A methionine, with its flexible, sulfur-bearing side chain, lies among the greasy and polar residues of a helical site on this target, a secreted protein or one domain of it. All structures and binding effects described here are inferred by computation, not observed.

Target sequence: MQQTEFAFVLPQGYVDPEGNIHREGVMRLATAYDEITPMRDPRVQRNPGYLVIILLSRVITQLGSLEQVNTKMIEGLFSGDLLYLQDFYQRINQNGHSRLRVACPHCEGEFEVETVPVGE

Starting minibinder: SNFEYSPVLLAFQDPALFEEFLRENPEFRRRLLRVLDDNPEISPEVLAAFAAFVAAFREFVEEKRRNQ

Backbone model:
Amino acid sequence: MQQTEFAFVLPQGYVDPEGNIHREGVMRLATAYDEITPMRDPRVQRNPGYLVIILLSRVITQLGSLEQVNTKMIEGLFSGDLLYLQDFYQRINQNGHSRLRVACPHCEGEFEVETVPVGE
Amino acid sequence: SNFEYSPVLLAFQDPALFEEFLRENPEFRRRLLRVLDDNPEISPEVLAAFAAFVAAFREFVEEKRRNQ
Repeated sequence: MQQTEFAFVLPQGYVDPEGNIHREGVMRLATAYDEITPMRDPRVQRNPGYLVIILLSRVITQLGSLEQVNTKMIEGLFSGDLLYLQDFYQRINQNGHSRLRVACPHCEGEFEVETVPVGE
Repeated sequence: SNFEYSPVLLAFQDPALFEEFLRENPEFRRRLLRVLDDNPEISPEVLAAFAAFVAAFREFVEEKRRNQ
């Protein structure tokens, strides 16, 4: 069974409205849906940085004791923490080895799309 | 995921190029969204549409780098 969730520690930490600092979290591997779904937000077309915000809010499953991670929290991260998470995302998803062959609707051929199994 | 074919990973490396791709080639995003609306679950149709989107963006990136 492949590891699908990865622990991280933010360099600075998220400061919640009550002043608590949350540094420890968990990120799961991204699926095709995680990378596709942010395309629905029209702001992604005009601001590619917002793709990062939505994506991170989807794949970060735990941040300290917070019950839910949303885009407002990701927008509120210190810039160093945001850069750390972008790098962390790239590292864990680049190590995935699941591949799926798919027919290309625009050409005669198959593509391999690397996917990561989502847990049960 | 395949780090060379993920549109998110490519966008992280060059956000301006991803923005340009979406602006110049709106049909790929539009086509992908339509398939998503018709297929609320992961399906062969969703995967094929995503692969086509990824292939188009990758080709766009390669073309831009050759013409720099």

The starting design has 68 residues and no dependable predicted position on the target. Every substitution is in the binder, and each variant is built on and compared with the running best.

Problem: Indicate whether phenylalanine in place of Leu9, with glycine in place of Glu41, raises, lowers or preserves predicted binding.

Solution: It roughly preserves it. Phe9, in the first helix, only grazes the target's Gln90 and Gln94, and Gly41, in a loop, makes no lasting contact. The starting design stays.

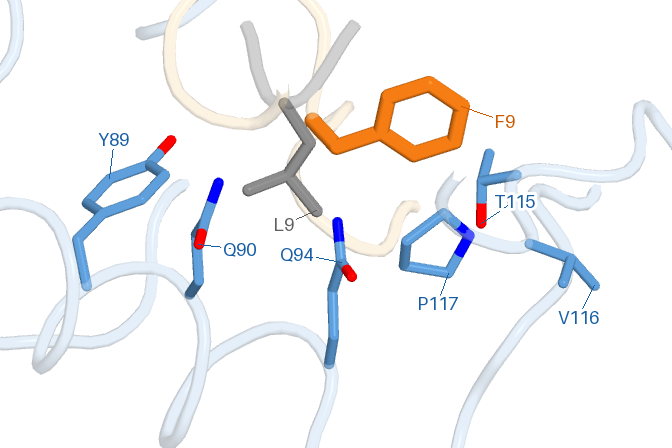
Phenylalanine in place of Leu9 near target Tyr89, Gln90 and Gln94; in close-ups, old side chains are gray, new ones orange and target residues blue. Dashes in these pictures mark polar contacts in a single prediction; the discussion ignores those that don't recur across predictions.

Problem: Might the variant with asparagine in place of Ser6, methionine in place of Phe12 and leucine in place of Ile42 be expected to bind more poorly?

Solution: No; predicted binding is similar. With these changes to two loops and the first helix, the binder still cannot be placed reliably, so they are not kept.

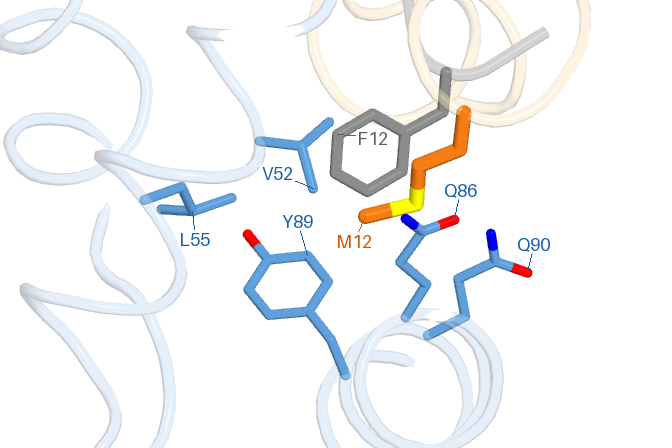
Methionine in place of Phe12, with target Val52, Leu55, Gln86 and Tyr89.

Problem: Would I regret ordering phenylalanine in place of Leu9 with arginine in place of Glu63?

Solution: Not really; predicted binding hardly changes. A ring in the first helix and a reversed charge in the fourth leave the binder's position uncertain, and neither is kept.

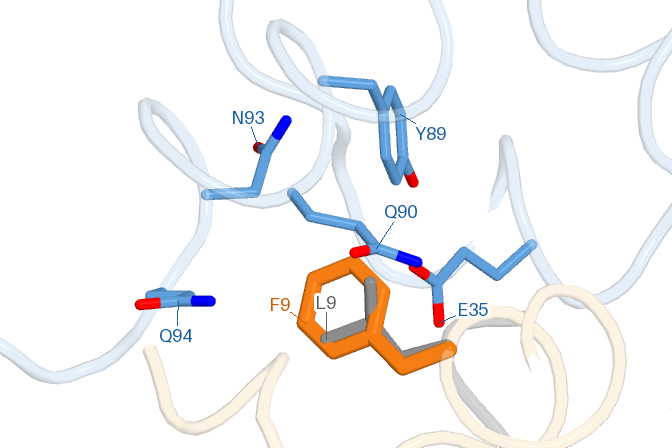
Phenylalanine in place of Leu9, with target Tyr89, Gln90, Asn93 and Gln94.

Problem: Indicate how threonine in place of both Leu36 and Ile42 affects predicted binding.

Solution: It leaves it about the same. Thr36, in the third helix, rests against the target's Ile36 and hydrogen bonds to the target's Arg40 through both backbone and side chain. Thr42 finds no regular partner. The contacts suit threonine's partly polar character but bring no clear gain, so the starting design stays.

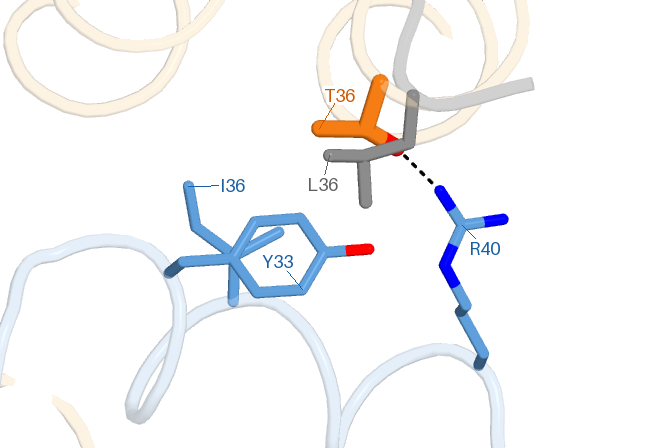
Threonine in place of Leu36, with target Tyr33, Ile36 and Arg40.

Problem: Might asparagine in place of Ser6, by itself, be expected to weaken binding?

Solution: No; binding should be similar. The longer polar side chain in the opening loop does not settle the binder anywhere, and it is set aside.

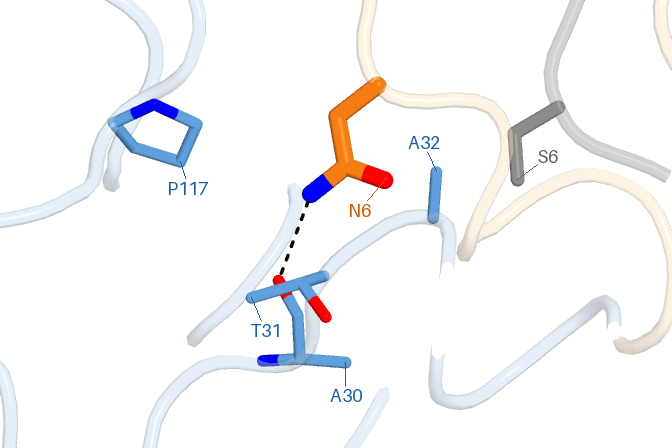
Asparagine in place of Ser6 near target Thr31 and Ala32, with the old binder overlaid on the new pose.

Problem: Would I regret ordering alanine in place of Val8, tryptophan in place of Leu36 and glycine in place of Ala48?

Solution: Not really; computed binding is about level. Trimming the first and fourth helices while adding a large ring to the third yields no trustworthy interface. Nothing is carried forward.

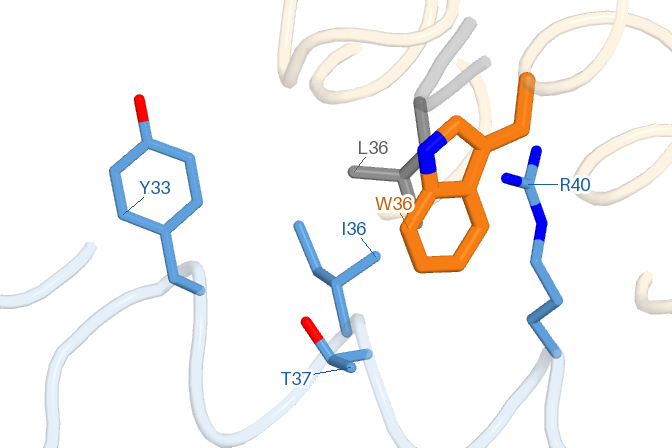
Tryptophan in place of Leu36, with target Tyr33, Ile36 and Arg40.

Problem: Indicate what tyrosine in place of Phe3, threonine in place of Val8 and alanine in place of Phe28 do to predicted binding.

Solution: They roughly preserve it. Two hydroxyls arrive near the start of the chain and a ring leaves the third helix, but the docking remains uncertain. The starting design stays.

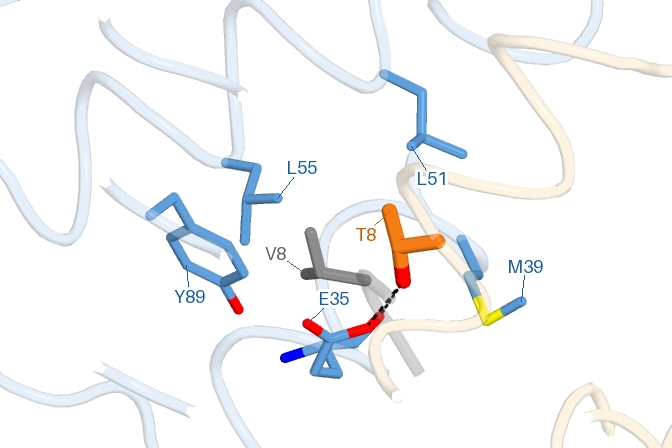
Threonine in place of Val8, with target Glu35, Leu55 and Tyr89.

Problem: Might the variant with phenylalanine in place of Leu9, tyrosine in place of Arg29 and tyrosine in place of Phe50 be expected to bind more poorly?

Solution: No; it should bind better, and it becomes the running best. The binder now takes a definite position. Tyr29, in the third helix, lies against the target's Met39 and Gln45 and hydrogen bonds to the Met39 backbone, a natural use of a flat ring tipped with a hydroxyl. Phe9 meets the target's Gln90, and Tyr50, in the fourth helix, meets the target's Ile36. Phe9 was not enough in earlier variants, which suggests that one or both tyrosines contribute.

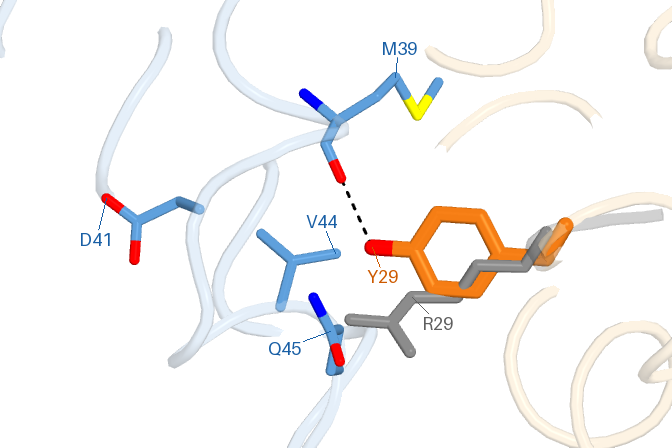
Tyrosine in place of Arg29 near target Met39 and Gln45, with the old binder overlaid on the new pose.

Problem: Would I regret ordering valine in place of each of Leu32, Leu36 and Asn39?

Solution: Probably; predicted binding gets much worse, and the variant is dropped. Leu32 and Leu36 had reached from the third helix to the target's Met39 and Ile36, respectively, while the binder's Asn39 had no stable contact. Now no reliable docking remains. Valine is shorter than leucine and less comfortable in helices, so lost reach or a weakened helix may be responsible.

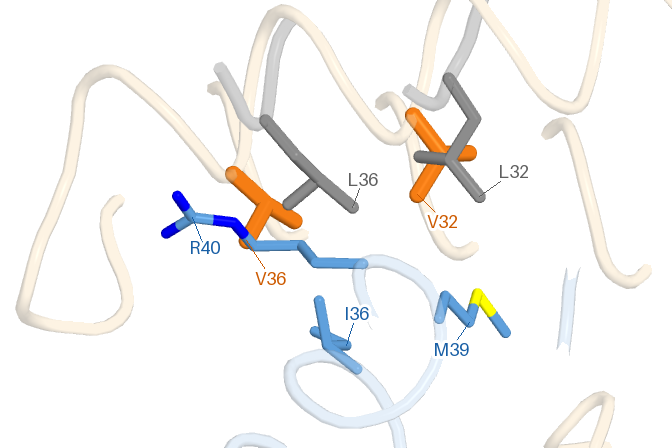
Valine in place of Leu32 and Leu36, with target Ile36, Met39 and Arg40.

Problem: Indicate how threonine in place of Tyr5, phenylalanine in place of Leu22 and methionine in place of Val54 affect predicted binding.

Solution: They leave it much as it was. Phe22, in the second helix, presses on the target's Pro48, which leucine only brushed. Thr5 loses a faint touch on the target's Val116, and position 54 stays out of contact. As the binder shifts, its Phe9 gains target Tyr89 and Asn93 and its Asn39 makes a backbone hydrogen bond with target Arg40, but its Leu33 loses that arginine. Gains and losses may cancel; the running best stands.

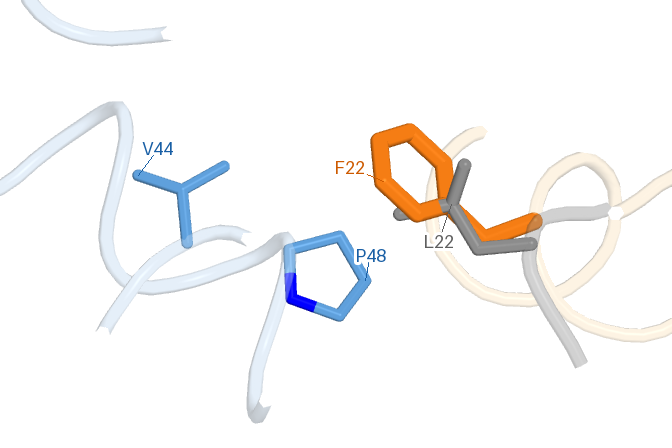
Phenylalanine in place of Leu22, with target Val44 and Pro48.

Problem: Might asparagine in place of Ser6 be expected to weaken binding in the present running best?

Solution: No; it should bind better, and Asn6 is kept. Serine scarcely reached the target's Glu35, whereas the longer asparagine hydrogen bonds to it, an amide being a good donor to a carboxylate. The binder shifts, and its Phe9 takes over from Val8 against target Tyr89. This same lone substitution made no clear difference to the starting design, so it probably helps only once other contacts position the loop.

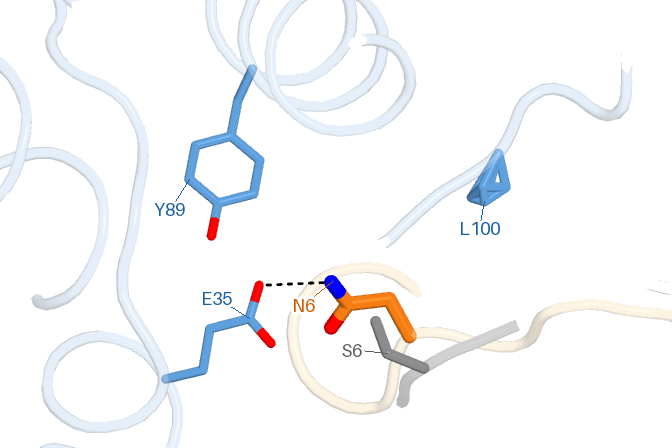
Asparagine in place of Ser6, with target Glu35 and Tyr89.

Problem: Would I regret ordering methionine in place of Phe12 with alanine in place of Phe57?

Solution: No, predicted binding improves, and both are carried forward. Phe12 lay against the target's Val52, Leu82 and Gln86; Met12 gives up Leu82 and adds Tyr89 and Gln90. The binder moves, bringing its Val8 onto target Tyr89, its Phe9 onto target Gln94 and its Tyr50 into a hydrogen bond with target Glu35. Flexible methionine may let the first helix seat better, though Ala57, which like Phe57 makes no lasting contact, could act through the fold.

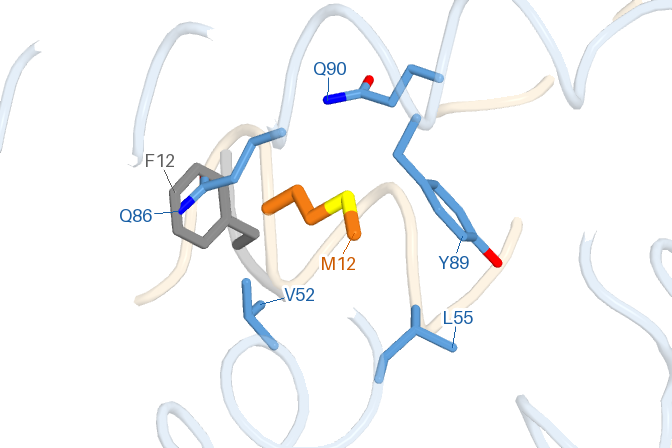
Methionine in place of Phe12 near target Val52, Gln86, Tyr89 and Gln90, with the old binder overlaid on the new pose.

Problem: Indicate whether glutamine in place of Leu22, valine in place of Leu33 and phenylalanine in place of Ile42 raise, lower or preserve predicted binding.

Solution: They lower it, and are discarded. Polar Gln22 leaves the target's Pro48, as does the binder's Glu19. The shorter Val33 keeps target Gln45 but loses Arg40, and the binder's Tyr50 loses its hydrogen bond. Phe42 adds target Ala32 to the Tyr33 and Ile36 that isoleucine already touched. The lost packing plausibly outweighs that addition.

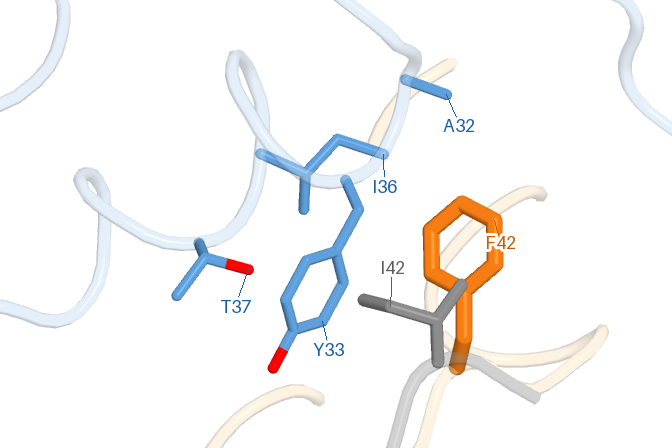
Phenylalanine in place of Ile42, with target Ala32, Tyr33 and Ile36.

Problem: Might the variant with phenylalanine in place of Ala11, serine in place of Tyr29 and methionine in place of Val46 be expected to bind more poorly?

Solution: Yes, far poorer binding is expected, so the running best stays. The binder no longer docks convincingly. Serine has a hydroxyl but lacks the reach and ring that Tyr29 offered the target's Met39. Crowding could also contribute, since Ala11 already grazed target Leu51 and Val52, and Val46 rested on target Ile36.

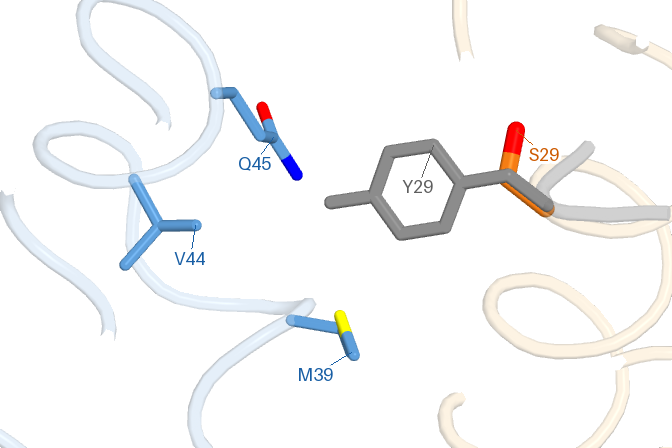
Serine in place of Tyr29, with target Met39, Val44 and Gln45.

Problem: Would I regret ordering alanine in place of Glu19, glycine in place of Glu41 and leucine in place of Ile42?

Solution: No, computed binding improves, and all three are kept. Ala19 still touches the target's Pro48, without a charge beside that nonpolar ring. Gly41 skims target Tyr33, and Leu42 adds target Ala32 to Tyr33 and Ile36. The binder's Met12 gains target Leu56 and a backbone hydrogen bond with Gln86, and its Phe18 reaches target Met39. Broader hydrophobic packing may explain the gain, which comes despite the loss of the Tyr50 hydrogen bond.

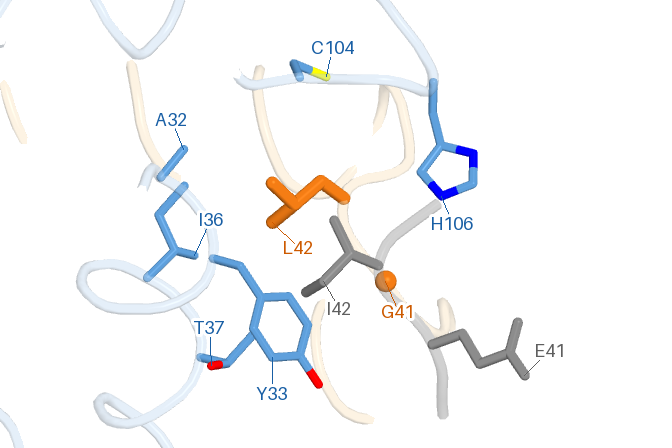
Leucine in place of Ile42 and glycine in place of Glu41, with target Ala32, Tyr33 and Ile36.

Problem: Indicate what glycine in place of Tyr29, methionine in place of Leu42 and isoleucine in place of Ala48 do to predicted binding.

Solution: They lower it sharply, and none is kept. Gly29 forfeits all of tyrosine's contacts, Met42 loses the target's Ile36, and position 48 merely trades glancing contacts. The binder shifts: its Leu22 and Leu33 move onto target Met39 and its Leu36 onto target Ile36, while Met12 loses target Leu55, Leu56 and the bond with Gln86. Both variants that remove Tyr29 fare much worse, suggesting an anchor, though neither isolates it.

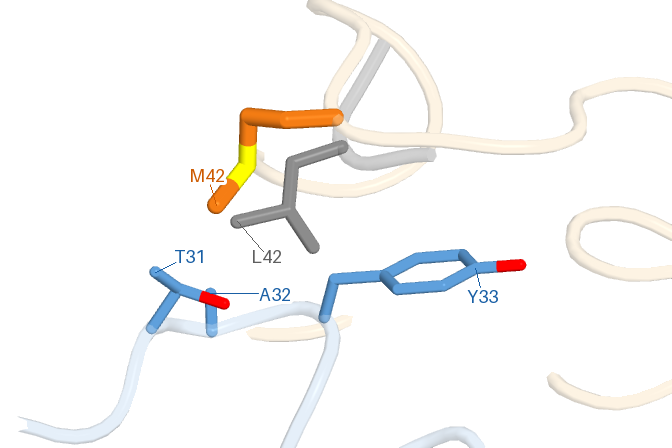
Methionine in place of Leu42 near target Ala32 and Tyr33, with the old binder overlaid on the new pose.

Problem: Might the variant with tyrosine in place of Phe3, alanine in place of Pro26 and valine in place of Phe28 be expected to bind more poorly?

Solution: No; it should bind better, and it becomes the running best. Tyr3 rests on the target's Gln94 as phenylalanine did, positions 26 and 28 in the third helix remain out of contact, and the binder's Tyr29 loses target Gln45. The contacts do not explain the gain.

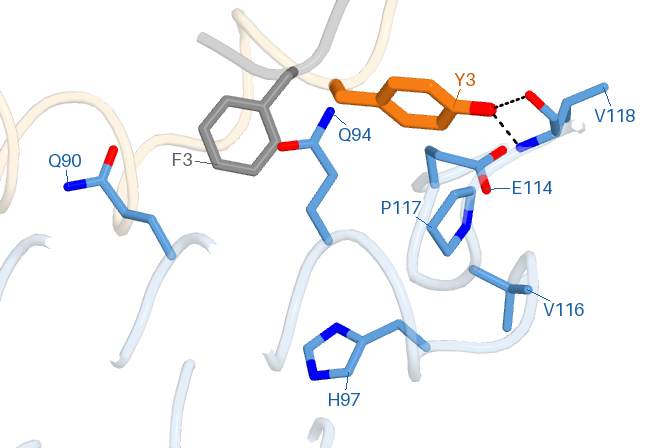
Tyrosine in place of Phe3, with target Gln90, Gln94 and His97.

That variant is the best overall, with a confidently modelled interface and far better predicted binding than the start.

Final sequence: SNYEYNPVFLAMQDPALFAEFLRENAEVYRRLLRVLDDNPGLSPEVLAAYAAFVAAAREFVEEKRRNQ

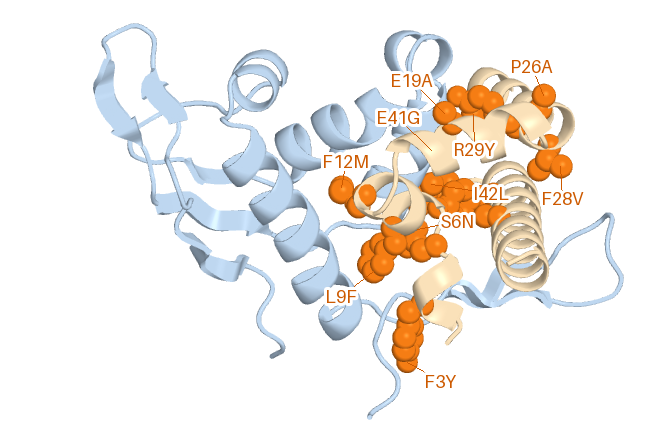
The final complex, with the target pale blue, the binder pale orange and side chains that differ from the start as orange spheres.

The predictions favor a binder that surrounds the target's Met39, with tyrosine at binder position 29 bonding to its backbone and Phe18, Leu32 and Phe53 against its side chain. In the first helix, they favor flexible Met12 among target Val52, Leu55, Leu56 and Gln86, and aromatic Phe9 along target Tyr89, Gln90, Asn93 and Gln94. Nonpolar binder surfaces complete the packing: Ala19 and Leu22 on target Pro48, Leu33 and Leu36 on target Arg40, Leu42 on target Ala32, Tyr33 and Ile36, and Tyr50 on that same isoleucine.

Among polar contacts, the asparagine at binder position 6, bonding to target Glu35, is the only one tested alone. The model also pairs binder Gln13 with target Gln90, and binder Asp37 with target Arg40 in a salt bridge. Judging from combined substitutions, the predictions disfavor a small residue at binder position 29, valine in place of the third helix's leucines, and a polar residue at 22.